The target is an extracellular solute-binding protein from Saccharibacillus.

Target sequence: MKRKKMGIWMLLIASILMLAGCGKEDGVLIFMSDKASSSREGIDVIQEKLNADVPDLKAEFNYSPMFDLQKVLVEYAAGGNSIVILPEDSIKIYGKDGAHVVLDDYFDQADYPDGVFESGVLKDGDRDATLEKHLFGIPVKDMKMFQDAGYTPDGMLACVLINAPDKDAAIKVLQKLAEG

Starting nanobody, numbered sequentially along its chain: QVQLVESGGGLVQAGGSLRLSCAASGSDFILVFMGWYRQAPGKQRELVAAITSDGYTGYADSVKGRFTISRGNAKNTVYLQMNSLSVEDTAVYYCAASEDPARVVRIPRGTPDYWGQGTQVTVSS

Co-folded model of the target and the binder:
């Protein structure tokens, strides 16, 4: 009885996985949460533009309209997200341990001065991050796609996660968001 | 001060199930983060599953749909139900906890404040 139930359960799980498209997560997932009420309409406009302009990157917003620090914690820790768009104070708290990719090679710091700050850089093999000053995030107020959608909340930064499944794809999506 | 005690590890055949338990003592408060990490031979320690004091859960992609983390009735007790086990799940599983959420966000090498001694899970083919 127990072996038959486990076998049937395993077959059901396998069927669900096949219906979900098999294998690891596709695309560039963007987790976004704001401390204030925010605009689902603006996010839908940006999502449509990403789908039209860079369909091969399969960018997808995971938009959480209610900010919750414990939700943010598990979204950072569990993996799967490539980009986070969060309040600056939350970015700076989590950045001290090296959670975000240094963006200096992909963007001009002079274009995004409010995204330049001291934060953690974690090098391979190191136990602890070292504080360095770099471009770590792109302010949402400076992003062309958000401006065009009429949704530019102050105090929000977009960052690429160091555990992004495909960092190159994540950076391309961030460049598209910023440059239009 | 905070001590984590794991139980439930062992040897299991592929396709089988195990349930790991972890109880924390020495804290007057519900810990913000509790979770399970694992380390296979020659590999870096990785987060498997996490649960917060408000009940948010997160899972590594490799275990989604097979593993379930939950909190027990006792304060600061967590379980990991592991189903459909395969040989790739063979590892030492560590319970971990933290009062400071900022330390756990570095993937794959989060640094929770407290660690258990670990329990061996071995999956035979």
């Amino acid at each position: 009885m127990k072996r038959k139930k486990m076998g049937i359960w395993m077959l059901l799980i396998a069927s669900i996985l096949m219906l979900a498209g098999c294998g690891k997560e596709d695309g560039v997932l963007i987790f976004m949460s704001d401390k204030a009420s925010s605009s689902r309409e603006g996010i839908d406009v940006i999502q449509e533009k990403l789908n039209a302009d860079v369909p091969d990157l399969k960018a997808e917003f995971n938009y959480s309209p209610m900010f919750d620090l414990q939700k943010v914690l598990v979204e950072y820790a569990a993996g799967g997200n490539s980009i986070v768009i969060l309040p600056e104070d939350s970015i700076k708290i989590y950045g001290k341990d090296g959670a975000h990719v240094v963006l200096d090679d992909y963007f001009d710091q002079a274009d995004y001065p409010d995204g330049v700050f001291e934060s953690g850089v974690l090098k391979d093999g190191d136990r602890d991050a070292t504080l360095e000053k770099h471009l770590f995030g792109i302010p949402v107020k400076d992003m062309k796609m958000f401006q065009d959608a009429g949704y530019t909340p102050d105090g929000m930064l977009a960052c690429v996660l160091i555990n992004a499944p495909d960092k190159d794809a994540a950076i391309k999506v961030l460049q598209k968001l910023a440059e239009g | 001060q905070v001590q984590l005690v794991e139980s439930g590890g062992g040897l299991v055949q592929a396709g089988g199930s195990l349930r790991l338990s972890c109880a924390a003592s020495g804290s007057d408060f519900i810990l913000v983060f509790m979770g399970w990490y694992r380390q296979a031979p020659g590999k870096q320690r990785e987060l498997v599953a996490a649960i917060t004091s408000d009940g948010y859960t997160g899972y590594a992609d490799s275990v989604k749909g097979r593993f379930t983390i939950s909190r027990g009735n006792a304060k600061n007790t967590v379980y990991l139900q592991m189903n459909s086990l395969s040989v790739e799940d063979t590892a030492v599983y560590y319970c971990a906890a933290s009062e400071d959420p900022a330390r756990v966000v570095r993937i794959p090498r989060g640094t929770p404040d407290y660690w258990g001694q670990g329990t061996q899970v071995t999956v035979s083919s």

All structures and binding changes here are computational predictions, not measurements.

## Candidate 1

What does A102Y do in the binder's CDR3?

It is predicted to strengthen binding. Ala102 only grazes the target's Ile93, Tyr94 and Asp97, whereas tyrosine packs against Leu69 and Ile93, probably covering hydrophobic surface that a methyl group cannot. Binder Val104 also gains contact with target Tyr94. This becomes the parent sequence.

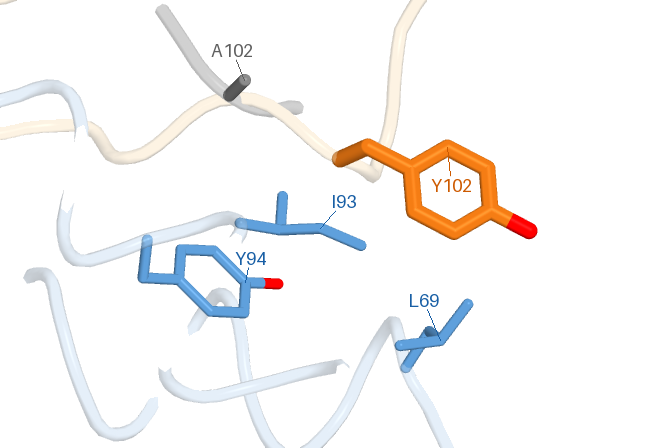
A102Y, with the old side chain gray, the new one orange, and target Leu69, Ile93 and Tyr94 blue. Only one of the repeated predictions is pictured each time, with dashes for its possible hydrogen bonds; only those that persist from model to model count as bonds in the text.

## Candidate 2

How does R109F, further along CDR3, fare?

Predicted affinity decreases. Arg109 rests against target Leu122, while phenylalanine meets Ile162 instead, apparently a poor exchange. The parent sequence keeps arginine.

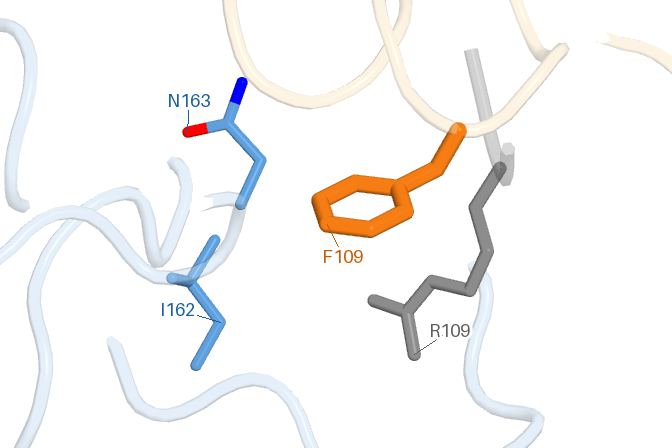
R109F beside target Ile162 and Asn163.

## Candidate 3

What follows from Y56S in CDR2?

The candidate ranks far lower and is dropped. Tyr56 lies against target Asp68, Gln70 and Lys71, a surface serine is probably too small to cover. No reliable structure emerges to confirm this.

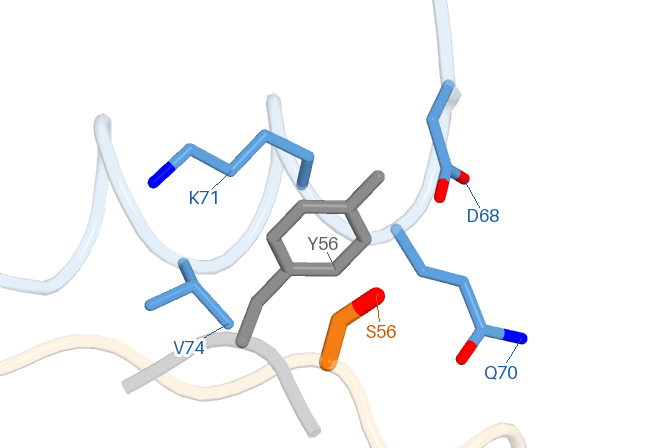
Y56S with target Asp68, Gln70, Lys71 and Val74.

## Candidate 4

How does CDR3 respond to V104Y?

Predicted binding weakens sharply, so valine stays. Val104 sits against target Tyr76 and Tyr94, where another ring may not fit, although the variant's placement is too uncertain to show a clash.

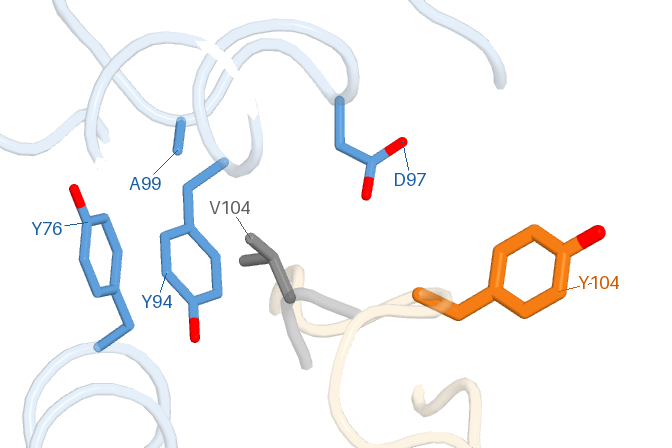
V104Y overlaid on the parent pose, near target Tyr76 and Tyr94.

## Candidate 5

What happens with V32Q in CDR1?

Predicted affinity decreases steeply, and the mutation is discarded. Val32 packs against target Gln70. A longer, polar side chain may disturb that fit, but the model cannot place this variant with confidence.

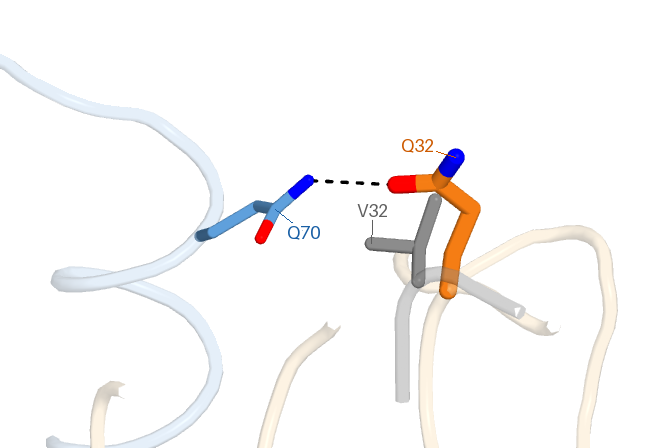
V32Q next to target Gln70.

## Candidate 6

Where does S53D, in CDR2, rank?

It ranks lower, so serine remains. Ser53 hydrogen-bonds to target Gln70 through both side chain and backbone, and aspartate loses the backbone bond. Added negative charge beside binder Asp54, itself near target Asp68, may also be unfavorable.

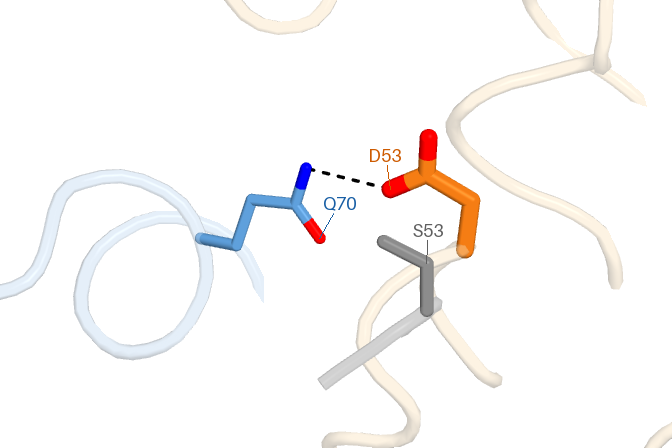
S53D next to target Gln70.

## Candidate 7

What does the pair G58N/R109F do?

It is predicted to weaken binding, and neither mutation is kept. In CDR2, Asn58 packs against target Val74 and Ala78, which glycine hardly reaches. Phe109 trades target Leu122 for Ile162 and Asn163, and binder Arg106 gains a hydrogen bond to the backbone of target Arg127. R109F also ranks lower alone, so G58N apparently fails to offset it.

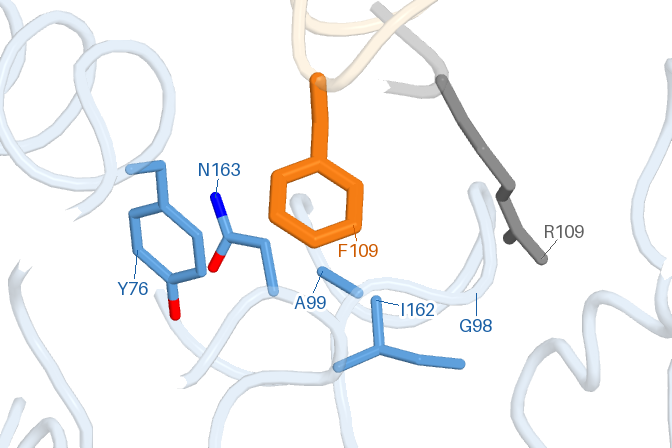
R109F with target Tyr76, Ile162 and Asn163.

## Candidate 8

How does CDR2 take T52I/G55D?

The pair ranks far lower and is set aside, with no dependable structure. Isoleucine lacks the hydroxyl with which Thr52 can hydrogen-bond to target Gln70. Gly55 has no steady target contact, but its flexibility may help the loop turn. Either mutation could be responsible.

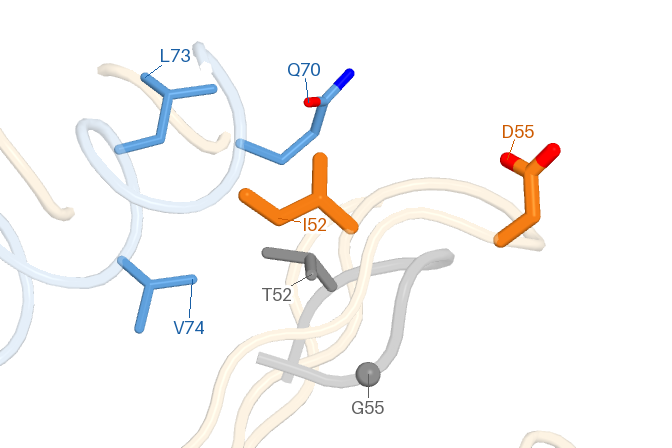
T52I/G55D near target Gln70, Leu73 and Val74.

## Candidate 9

What comes of T52N/V104M?

Predicted affinity falls greatly, leaving the parent sequence unchanged. The mutations alter Thr52, which bonds to target Gln70, and Val104, which touches target Tyr76 and Tyr94. Both sites may prefer short, branched side chains, but the new contacts are uncertain and the two effects cannot be separated.

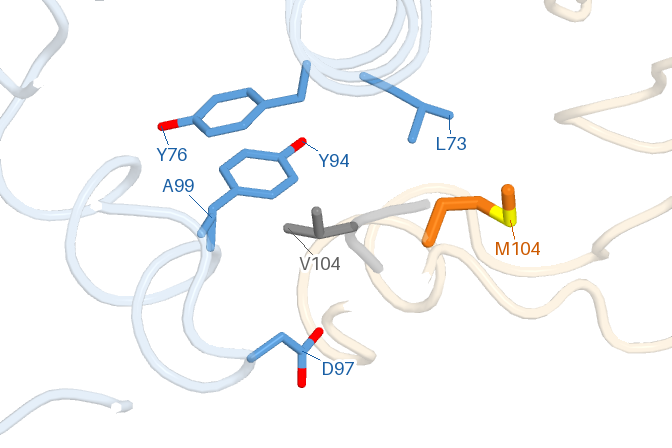
V104M overlaid on the parent pose, near target Leu73, Tyr76 and Tyr94.

## Candidate 10

What is the effect of P108I in CDR3?

Predicted affinity increases greatly. Pro108 makes no lasting target contact, whereas isoleucine reaches target Ala77 and Asn163, and binder Val104 now meets Ala77 too. The gain plausibly comes from burying more nonpolar surface, perhaps helped by freeing the backbone from proline's ring. P108I joins A102Y in the parent sequence.

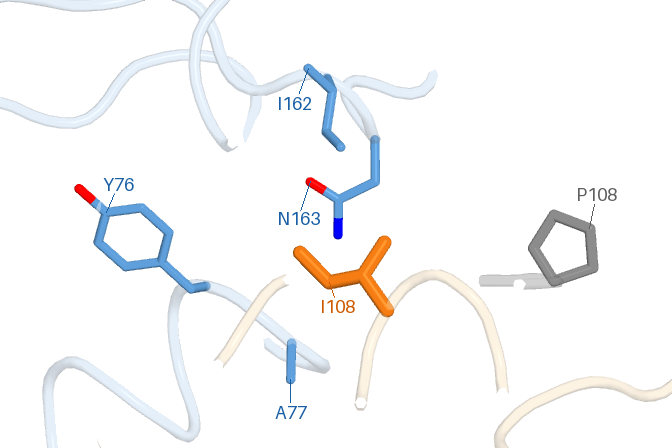
P108I among target Tyr76, Ala77, Ile162 and Asn163.

## Candidate 11

How does T52Q compare with the new parent sequence?

It ranks far lower, so threonine stays. Gln52 hydrogen-bonds to the target backbone at Gln70 and Val74 and packs more widely than threonine, while CDR3 gains backbone bonds to target Asp97. However, binder Ser53 and Asp54 lose their backbone bonds to Gln70, and binder Val32 loses its packing there. The longer side chain seems to disrupt an arrangement worth more than the added contacts.

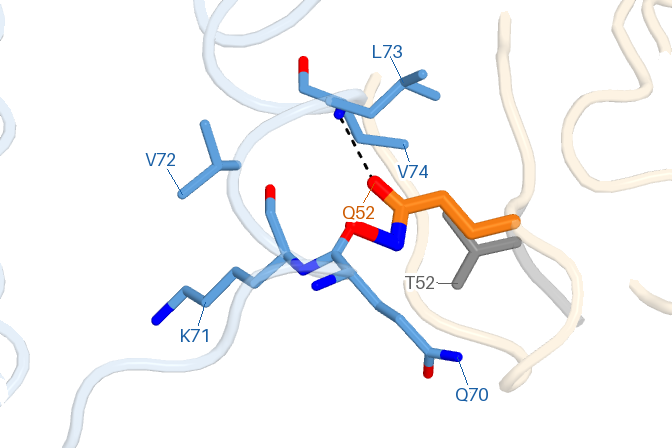
T52Q along target residues Gln70 to Val74.

## Candidate 12

Does I108L, a swap between isomers, matter?

It is predicted to weaken binding, and isoleucine is retained. Both side chains touch target Ala77 and Asn163, so the contacts do not explain the difference.

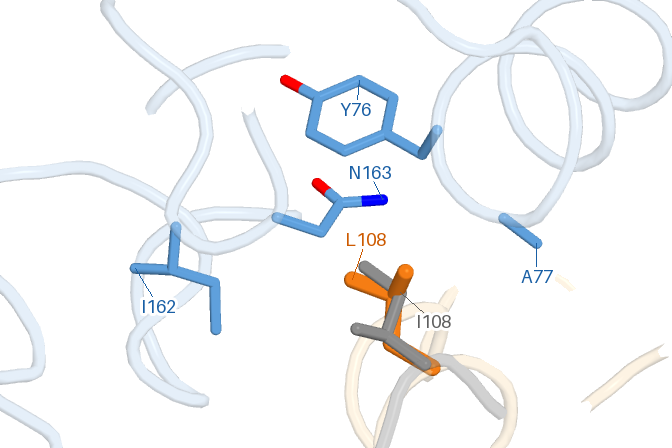
I108L near target Ala77 and Asn163.

## Candidate 13

How does L31F/Y56F fare?

It ranks higher and becomes the parent sequence. Phe56 loses tyrosine's hydrogen bond to target Asp68 but still covers Asp68, Gln70, Lys71 and Val74, suggesting that the ring matters more than the hydroxyl. Position 31 in CDR1 has no stable target contact before or after.

In CDR3, Arg103 gains a salt bridge to target Asp128, and the Val104 and Val105 backbones bond to target Asp97, while Ile107 leaves target Leu73 and Ala77. Neither mutation can be credited alone.

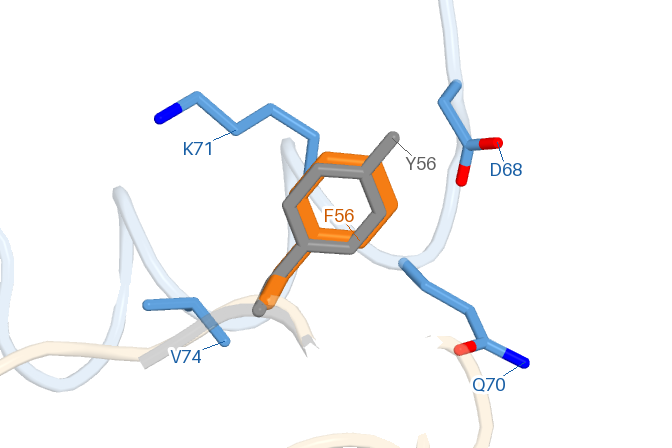
Y56F with target Asp68, Gln70, Lys71 and Val74.

## Candidate 14

What does A50W/F56D do in CDR2?

Predicted binding is much weaker, and the pair is dropped. Ala50 only brushes target Ala78, while tryptophan packs against Val74, Ala77 and Ala78. It may crowd its neighbors, since binder Leu47 and Ile108 lose contact with Ala77 and binder Tyr59 loses its backbone bond to Ala78. Asp56 bonds to the backbone of target Lys71, but gives up most of the ring's packing and puts negative charge near target Asp68. Both mutations may contribute.

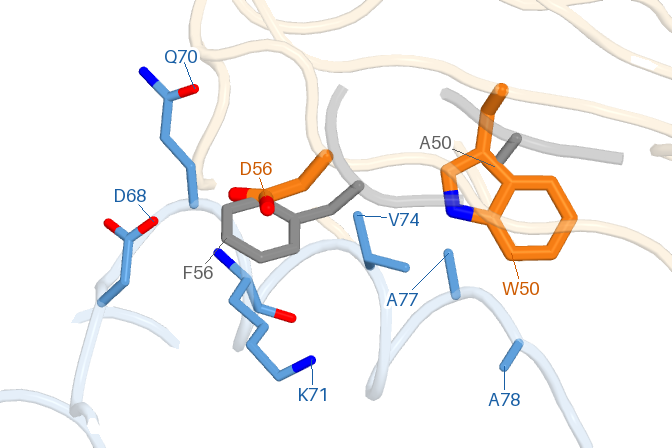
A50W/F56D with target Asp68, Lys71, Val74, Ala77 and Ala78.

## Candidate 15

Where does D54P/R109K rank?

It ranks lower and is not carried forward. Lys109 keeps arginine's contact with target Leu122. Pro54 still touches target Gln70 but loses the backbone bond, consistent with proline lacking an amide hydrogen. Binder Thr52's hydrogen bond and Val32's packing to Gln70 also disappear. This points toward the proline, though it is not tested alone.

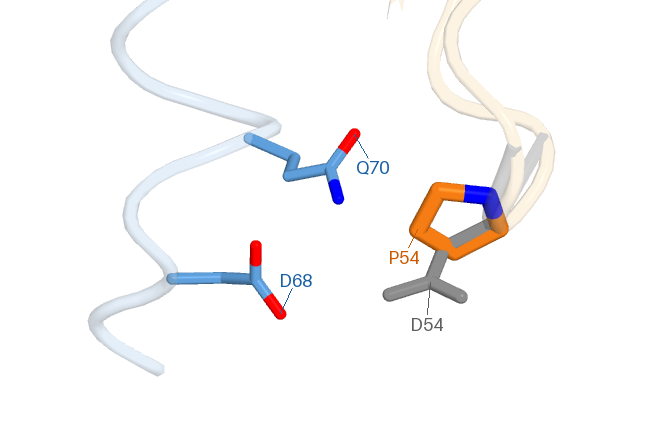
D54P beside target Asp68 and Gln70.

## Candidate 16

What about D54S?

Predicted affinity is about the same, so the parent sequence stands. Serine removes the like charge near target Asp68, keeps the backbone bond to target Gln70, and exchanges packing there for another hydrogen bond. These changes may roughly cancel.

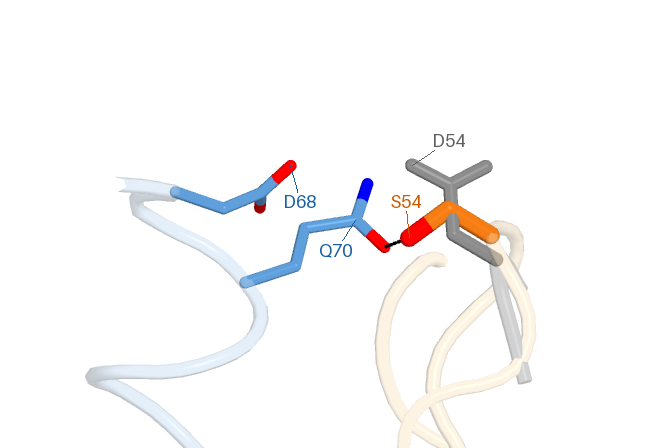
D54S beside target Asp68 and Gln70.

## What the predictions favor

The best design carries L31F/Y56F/A102Y/P108I and ranks far above the start, with a confidently predicted interface.

Its sequence: QVQLVESGGGLVQAGGSLRLSCAASGSDFIFVFMGWYRQAPGKQRELVAAITSDGFTGYADSVKGRFTISRGNAKNTVYLQMNSLSVEDTAVYYCAASEDPYRVVRIIRGTPDYWGQGTQVTVSS

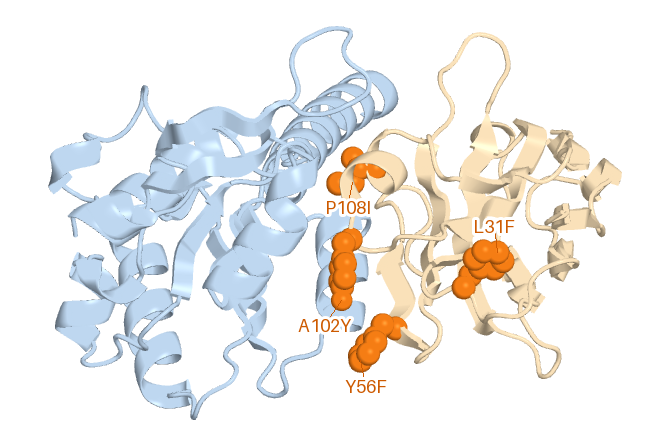
The final complex, with the target pale blue, the binder pale orange and the L31F/Y56F/A102Y/P108I side chains as orange spheres.

Around target Gln70, the predictions favor compact binder residues: Val32 for packing, Thr52 and Ser53 for hydrogen bonds, and aspartate or serine at 54 with its backbone bond intact. Next to these, an aromatic ring at binder position 56 covers target Asp68, Gln70, Lys71 and Val74.

In CDR3, they favor tyrosine at 102 against target Leu69 and Ile93, valine at 104 against Tyr76 and Tyr94, and isoleucine at 108 against Ala77 and Asn163. Binder Arg103 and Arg106 complement the target's acidic Asp97 and Asp128, although no candidate tests them.

The changes to avoid, by these predictions, are longer side chains at binder positions 32, 52 and 104, aspartate at 53, loss of the ring at 56, leucine at 108, phenylalanine at 109 and probably proline at 54. Extra contacts appear not to pay when they displace the existing ones around target Gln70 or Ala77.